# Mutating a minibinder against a type I restriction enzyme R protein domain

An arginine sat on a strand of our target, facing a cluster of polar binder side chains. That target was a type I restriction enzyme R protein N-terminal domain-containing protein from Bacteroidia, and the binder had 75 residues. Every structure and outcome here was computed, and none came from an experiment.

The target: MQALKLPPFDARVKEEKGKKHIFDIIRKKFVVLTPEEWVRQHFIHFMLAAKYPASLMAVERMVVVNGLRQRADIVLYNRQGKPALIVECKAPEVPVNNTTLAQAARYNIPLQVDYLVVTNGMDNYCILLDKTGQNHQVIGQMPDFETINGKTV

The starting binder: MKKRYKVTYTNRDGEKKIAYADQEEDEYGETIFVLRAEGSDEPIKEANSLEDLRDFVEYLAPPNTVKFELIEVIQ

Predicted starting complex, target first:
């Protein structure tokens, strides 16, 4: 497995019909292990180690805000039951640059989340979005869970 | 067989809330449970099991304020 610039975790990997599968502790099932899935699983465990509650996370699930339905790689809900932070995962070979971040910010405006993370497992960016989604600020580290619950849409 | 639960809880602002957890299928045919507030068609959250949905609601509420009550089973 490719080494990422995210903390390692105890991955449960098995091979089934010639394809590697990794256990997802949020979805509670084995999924096909791709380069993007490797990044996603690393980031899930990074969030859990940072004390983000598993029960407020969803992985590869539809998120609905004001009638708009979008599929999210990882979403964290706040204690009011609203989506508050979205993670977009890319395979490690996919570059993450200012154009990528701007596109991700625009794409996620309709979800009205305060925070957007874009990661390829080598570069990790956390973006604070304003309520219009027209401006974004790259912040130096992910907010802790208490900070997330003080900023909701 | 589809199940519907009435969910009652007191949120962290002290407001009593009524919601419904409906057993449905996702786009892949897998069983999910969808939480919606009383009077709304907009999903609050989908979960892969009733246990996961209960854990979600328990984070919205002070301890011991959450009830799930089976109110309907459709063949």
């Amino acid at each position: 497995m490719q080494a990422l610039k995210l903390p390692p975790f105890d991955a449960r990997v098995k091979e089934e019909k010639g394809k590697k599968h990794i256990f997802d502790i949020i979805r509670k099932k084995f999924v096909v292990l791709t380069p993007e899935e490797w990044v996603r699983q690393h980031f899930i465990h990074f969030m859990l180690a940072a004390k983000y509650p598993a029960s407020l996370m969803a992985v590869e699930r539809m998120v609905v805000v004001n009638g708009l339905r979008q599929r999210a790689d990882i979403v964290l809900y706040n204690r009011q039951g609203k989506p508050a932070l979205i993670v977009e995962c890319k395979a490690p070979e996919v570059p993450v640059n200012n154009t990528t971040l701007a596109q991700a910010a625009r794409y996620n405006i309709p979800l009205q989340v305060d925070y957007l993370v874009v990661t390829n497992g080598m570069d990790n960016y956390c973006i604070l979005l304003d309520k219009t989604g027209q401006n974004h600020q790259v912040i130096g580290q992910m907010p802790d869970f208490e900070t997330i619950n003080g900023k909701t849409v | 067989m589809k199940k519907r639960y009435k969910v009652t809880y007191t949120n962290r602002d002290g407001e009593k809330k009524i919601a419904y957890a409906d057993q449905e299928e996702d786009e892949y045919g897998e069983t999910i449970f969808v939480l919606r507030a009383e009077g709304s068609d907009e999903p609050i959250k989908e979960a892969n099991s009733l246990e996961d949905l209960r854990d979600f609601v328990e984070y919205l509420a002070p301890p011991n304020t959450v009830k799930f009550e089976l109110i309907e089973v459709i063949q």

Each mutant was compared with the template, the best design up to that point.

## Asp26 to Trp

We began on the binder's second strand, where Asp26 formed a salt bridge with target Arg61. The short version for Trp: likely worse binding. It only grazed target Met62, and although binder Asn48 gained a hydrogen bond to the backbone of target Arg27, that apparently could not repay the lost charge pair.

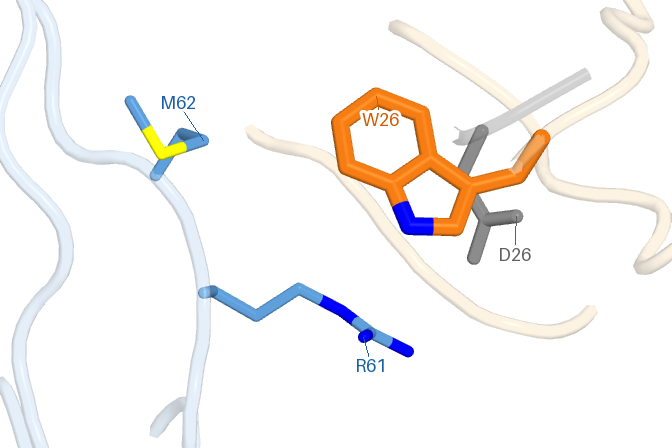
Asp26 to Trp near target Arg61 and Met62, with the old side chain gray, the new one orange and target residues blue. In every panel, a dashed line is a polar contact in that particular model; a bond that most other predictions lack is treated as absent in the text.

## Thr10 to Ile

Thr10, on the binder's first strand, had no lasting contact with the target. With Ile there, the complex was predicted to form about as readily. Ile made no contact either, so we kept Thr.

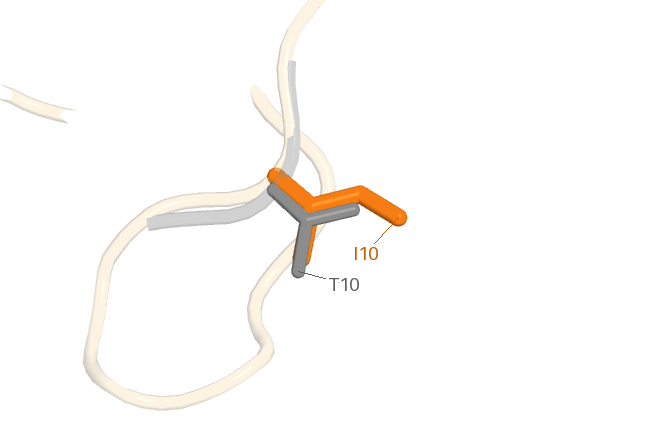
Thr10 to Ile, with no target residue close enough to draw.

## Ile32 to Trp and Glu46 to Gln

On the binder's third strand, Ile32 brushed target Arg61, while on the fourth, Glu46 bridged to target Arg61 and Arg69. This mutant's predicted affinity was far lower than the template's. No reliable binding arrangement emerged, and either the added bulk or the missing charge could have been responsible.

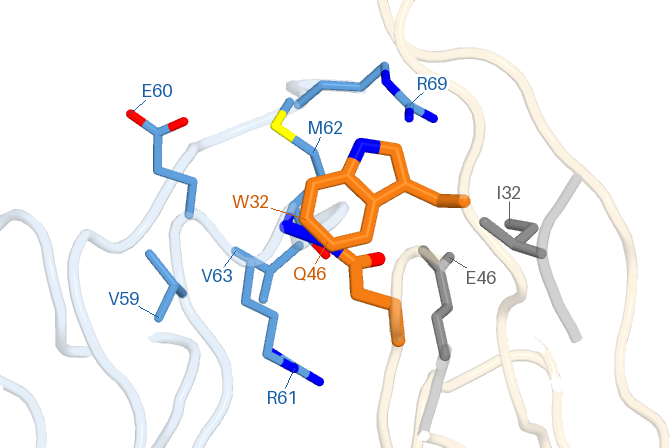
Ile32 to Trp and Glu46 to Gln near target Arg61, Met62 and Arg69.

## Tyr28 to Lys

Binder Tyr28, in a loop, just reached target Arg71. For the Lys mutant, predicted affinity stayed about level. Lys held no steady contact, suggesting the ring had contributed little, and the template stood.

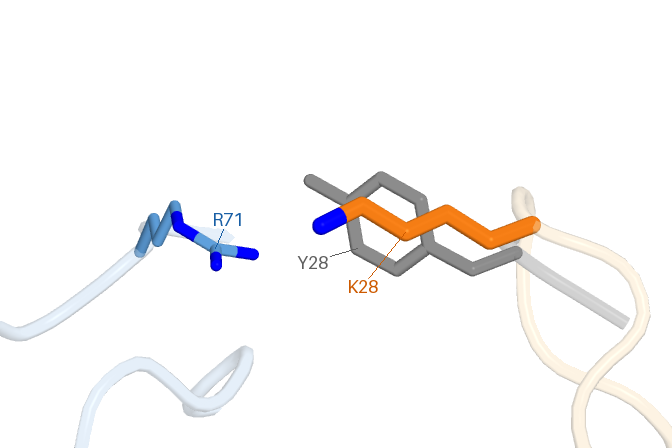
Tyr28 to Lys near target Arg71.

## Glu46 to Gln and Asp52 to Glu

Binder Glu46 paired with target Arg61 and Arg69, and Asp52, on the binder's helix, with target Lys28. Together, these mutations seemed to hurt predicted binding. The complex could not be modelled with confidence. Neutralizing Glu46 was a plausible cause, but the longer acid at 52 could not be excluded.

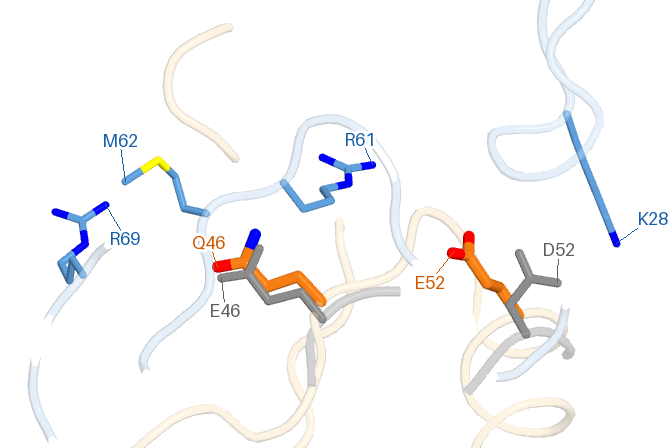
Glu46 to Gln and Asp52 to Glu near target Lys28, Arg61 and Arg69.

## Asp26 to Asn and Phe56 to Tyr

Binder Asp26 bridged to target Arg61, and Phe56, on the helix, lay against target Leu56, Tyr77 and Gly81. In short, binding was likely far worse. The binder's placement became uncertain. Asn removed a charge and Tyr brought a hydroxyl to a largely nonpolar patch, and we could not separate the two.

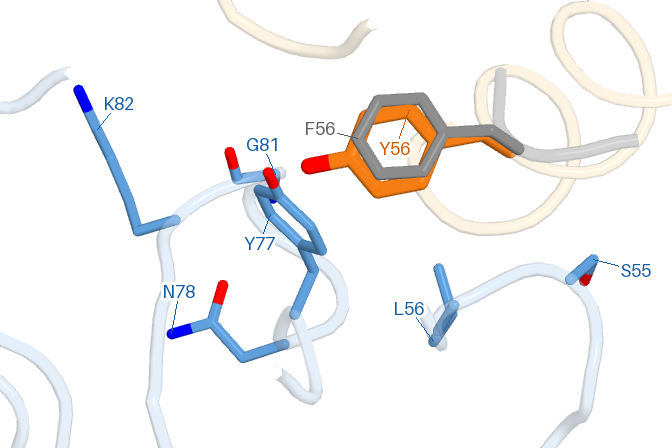
Phe56 to Tyr, laid onto the template's pose, near target Leu56, Tyr77 and Gly81.

## Lys45 to Phe

Lys45, on the binder's fourth strand, rested against target Tyr77. Upon this mutation, the complex was predicted to form more readily. Phe kept that contact, and binder Asn48 gained a hydrogen bond to the backbone of target Arg27. An aromatic ring probably suited the tyrosine better than a flexible, charged chain did. This mutant became the template.

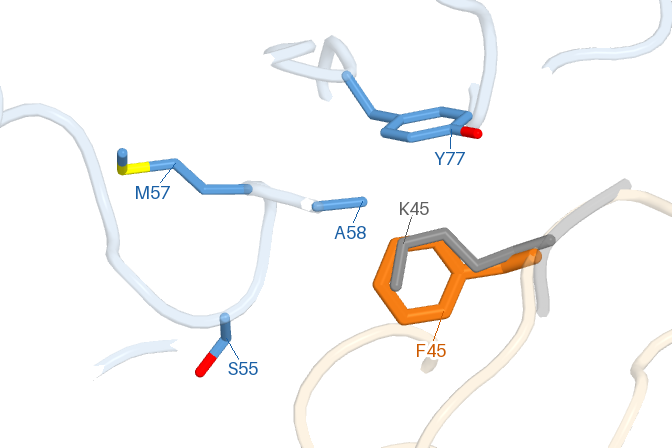
Lys45 to Phe near target Met57, Ala58 and Tyr77.

## Glu30 to Pro and Phe56 to Leu

Glu30, on the binder's third strand, paired with target Lys29, while binder Phe56 covered target Leu56, Tyr77 and Gly81. Against the new template, predicted affinity was far lower. No dependable complex was found. Proline could have disturbed the strand while removing the salt bridge, or Leu could have underfilled the patch.

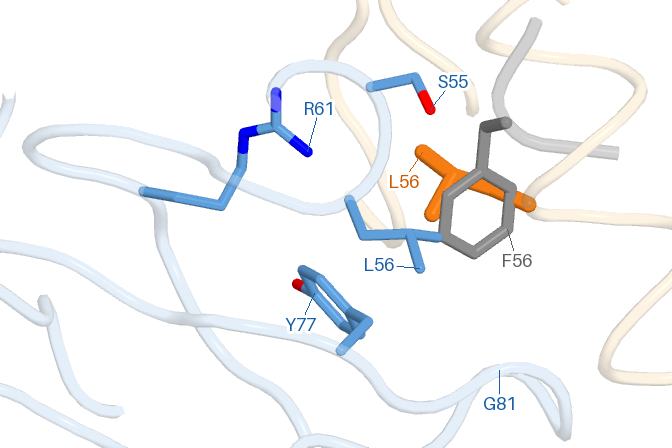
Phe56 to Leu near target Leu56, Tyr77 and Gly81.

## Glu30 to Met and Asp52 to Glu

Binder Glu30 and Asp52 formed salt bridges with target Lys29 and Lys28, respectively. For this mutant, predicted affinity fell sharply. Glu52 still held Lys28, but Met30 found no steady partner, and binder Asp26 lost its bridge to target Arg61. The broken charge pairs offered a likely explanation, though neither mutation was tested alone.

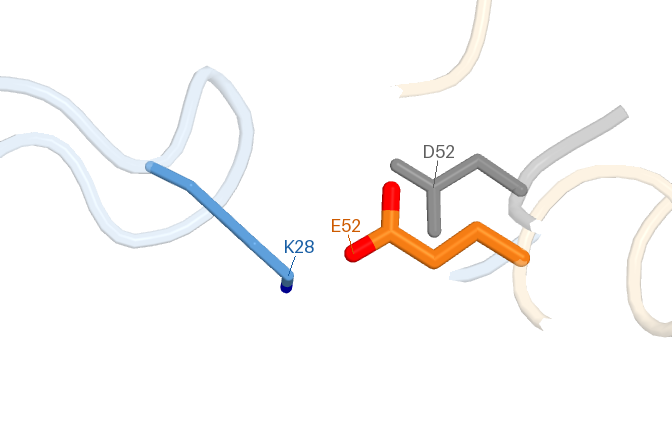
Asp52 to Glu beside target Lys28.

## Leu60 to His

Leu60, on the binder's helix, nestled against the target loop of Arg79, Gln80 and Gly81. His seemed to hurt predicted binding badly. The binder had no well-defined placement, perhaps because a polar ring fitted this loop less well than an aliphatic side chain.

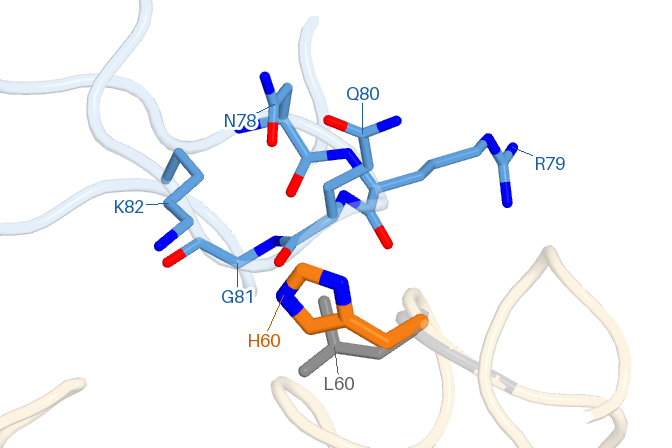
Leu60 to His, laid onto the template's pose, near target Arg79, Gln80 and Gly81.

## Phe56 to Trp

Here binder Phe56, which touched target Leu56, Tyr77 and Gly81, was changed alone. The short version: likely far worse binding. Trp gave no trustworthy complex. Taken with the Tyr and Leu mutants, which each carried a second mutation, this suggested a space closely matched to Phe.

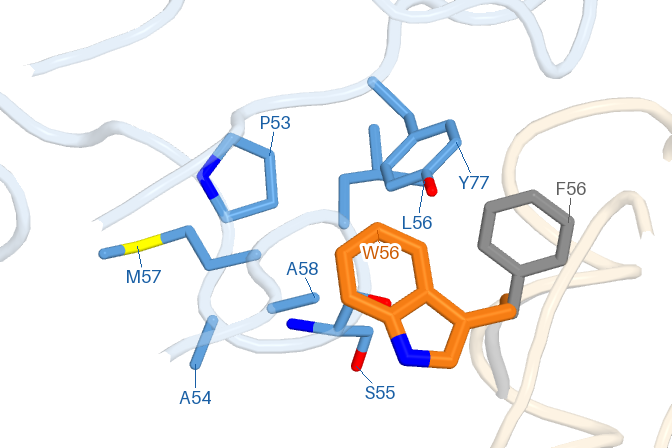
Phe56 to Trp, laid onto the template's pose, near target Ser55, Leu56 and Tyr77.

## Pro62 to Gln and Asn64 to Gly

Neither of these binder loop residues made steady contact with the target. With both mutations, the complex was predicted to form more readily. The new residues also stayed clear of the target, so contacts did not explain the gain. We carried both forward.

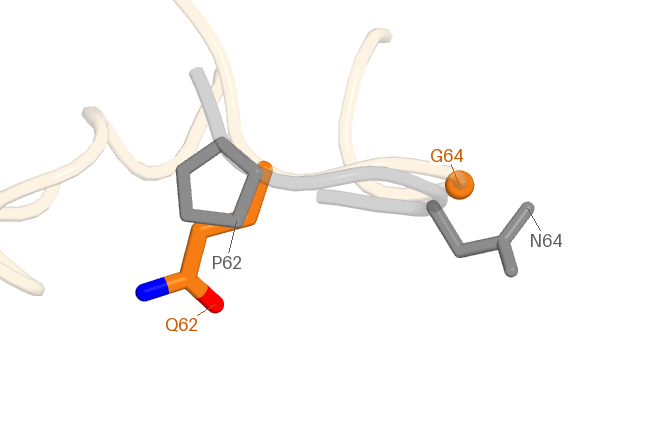
Pro62 to Gln and Asn64 to Gly, with no target residue close enough to draw.

## Glu42 to Ile and Glu46 to Asp

Binder Glu42, in a loop, lay on target Val64 and Val65 and hydrogen-bonded to the backbone of Asn66 and Gly67. Binder Glu46 by now only skimmed target Arg61 and Met62. This mutant's predicted affinity was lower. Asp46 engaged Arg61 through packing, a salt bridge and a backbone hydrogen bond, but binder Asp26 lost its bridge there, and Ile42 kept only Val64. Those losses may have outweighed the gains.

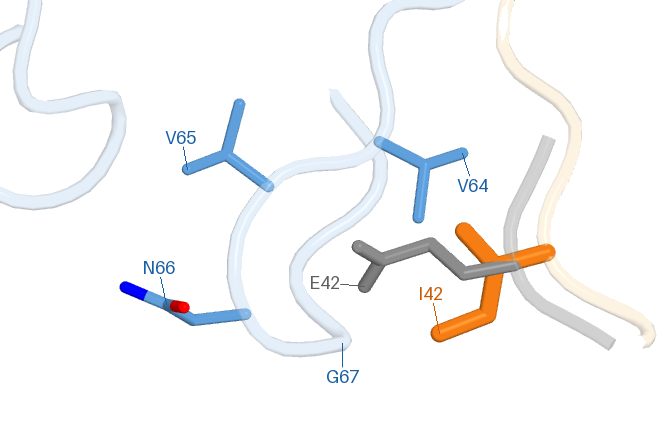
Glu42 to Ile near target Val64, Val65, Asn66 and Gly67.

## Glu46 to Arg

Binder Glu46, lightly touching target Arg61 and Met62, was next changed alone. For the Arg mutant, predicted affinity fell steeply. No convincing complex remained, probably because a positive charge was repelled by target Arg61 and Arg69.

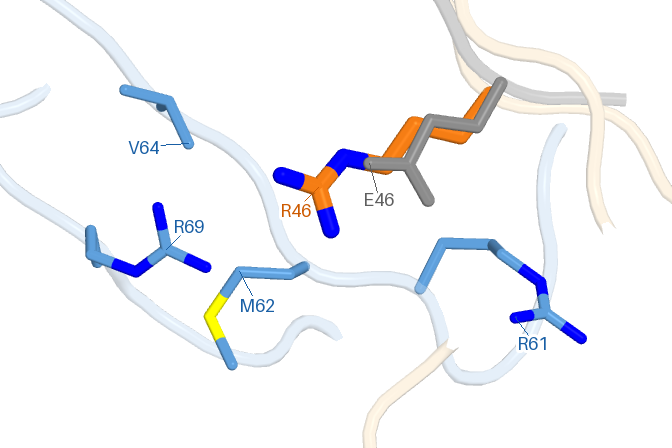
Glu46 to Arg near target Arg61, Met62, Val64 and Arg69.

## Tyr59 to Glu

Tyr59, on the binder's helix, spread across target Pro53, Ser55, Leu56 and Arg79, with a backbone hydrogen bond to Arg79. Glu seemed to help predicted binding. It still leaned on Leu56, and it added a hydrogen bond to Ser55 and a salt bridge with Arg79. These polar partners apparently outweighed the lost packing, including that of binder Phe56 on target Gly81. This became the template.

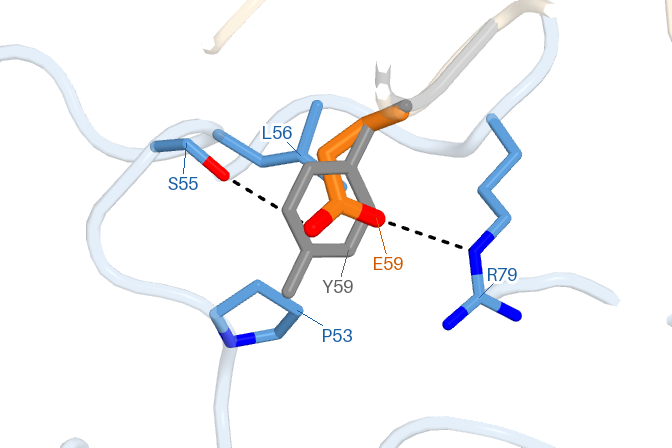
Tyr59 to Glu near target Pro53, Ser55, Leu56 and Arg79.

## Leu60 to Asp

Next door, binder Leu60 still sat against target Arg79, Gln80 and Gly81. In brief, Asp likely made binding far worse. The modelled arrangement was unreliable. As with His, the loop seemed to need nonpolar packing here, despite the nearby arginine.

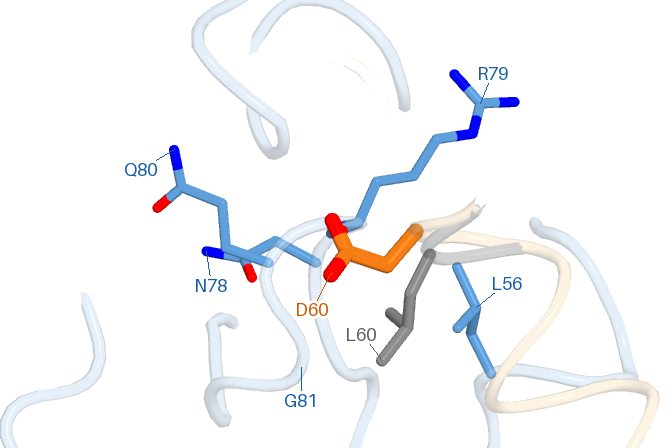
Leu60 to Asp, laid onto the template's pose, near target Arg79, Gln80 and Gly81.

## Phe45 to Lys

Binder Phe45 lay against target Tyr77, and this mutation restored the original residue. The complex was predicted to form less readily. Lys still touched Tyr77, and binder Glu46 regained its bridge to target Arg69, but binder Leu60 lost contact with target Gln80. The reversal supported a preference for the ring, so Phe stayed.

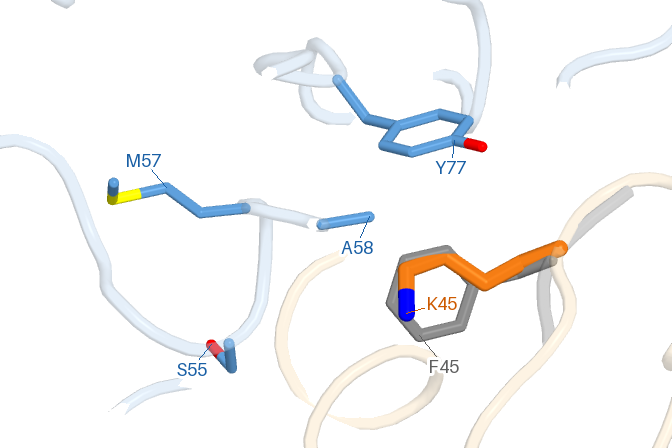
Phe45 to Lys near target Met57, Ala58 and Tyr77.

## What this target wanted

The best design carried Lys45 to Phe, Pro62 to Gln, Asn64 to Gly and Tyr59 to Glu. Its predicted binding was far better than the starting binder's, with a confidently modelled interface.

Its sequence: MKKRYKVTYTNRDGEKKIAYADQEEDEYGETIFVLRAEGSDEPIFEANSLEDLRDFVEELAQPGTVKFELIEVIQ

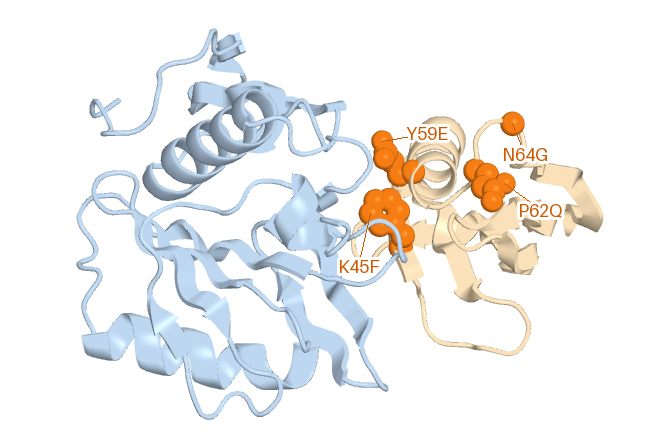
The final complex, with the target pale blue, the binder pale orange and side chains that differ from the start as orange spheres.

The predictions favored a nonpolar center: binder Phe45 on target Tyr77, Phe56 on target Leu56 and Tyr77, and Leu60 on the target loop from Arg79 to Gly81.

Around it, they favored acids facing the target's basic residues, most clearly binder Glu59 at Arg79. Binder Glu27, Glu30 and Asp52 paired with target Arg71, Lys29 and Lys28, while binder Glu42 held the backbone of target Asn66 and Gly67, although none of these was tested alone. Binder Glu46 and Asn48 met target Arg61.

The predictions argued against Trp at binder position 26 or 56, a positive charge at 46, and polar side chains at 60.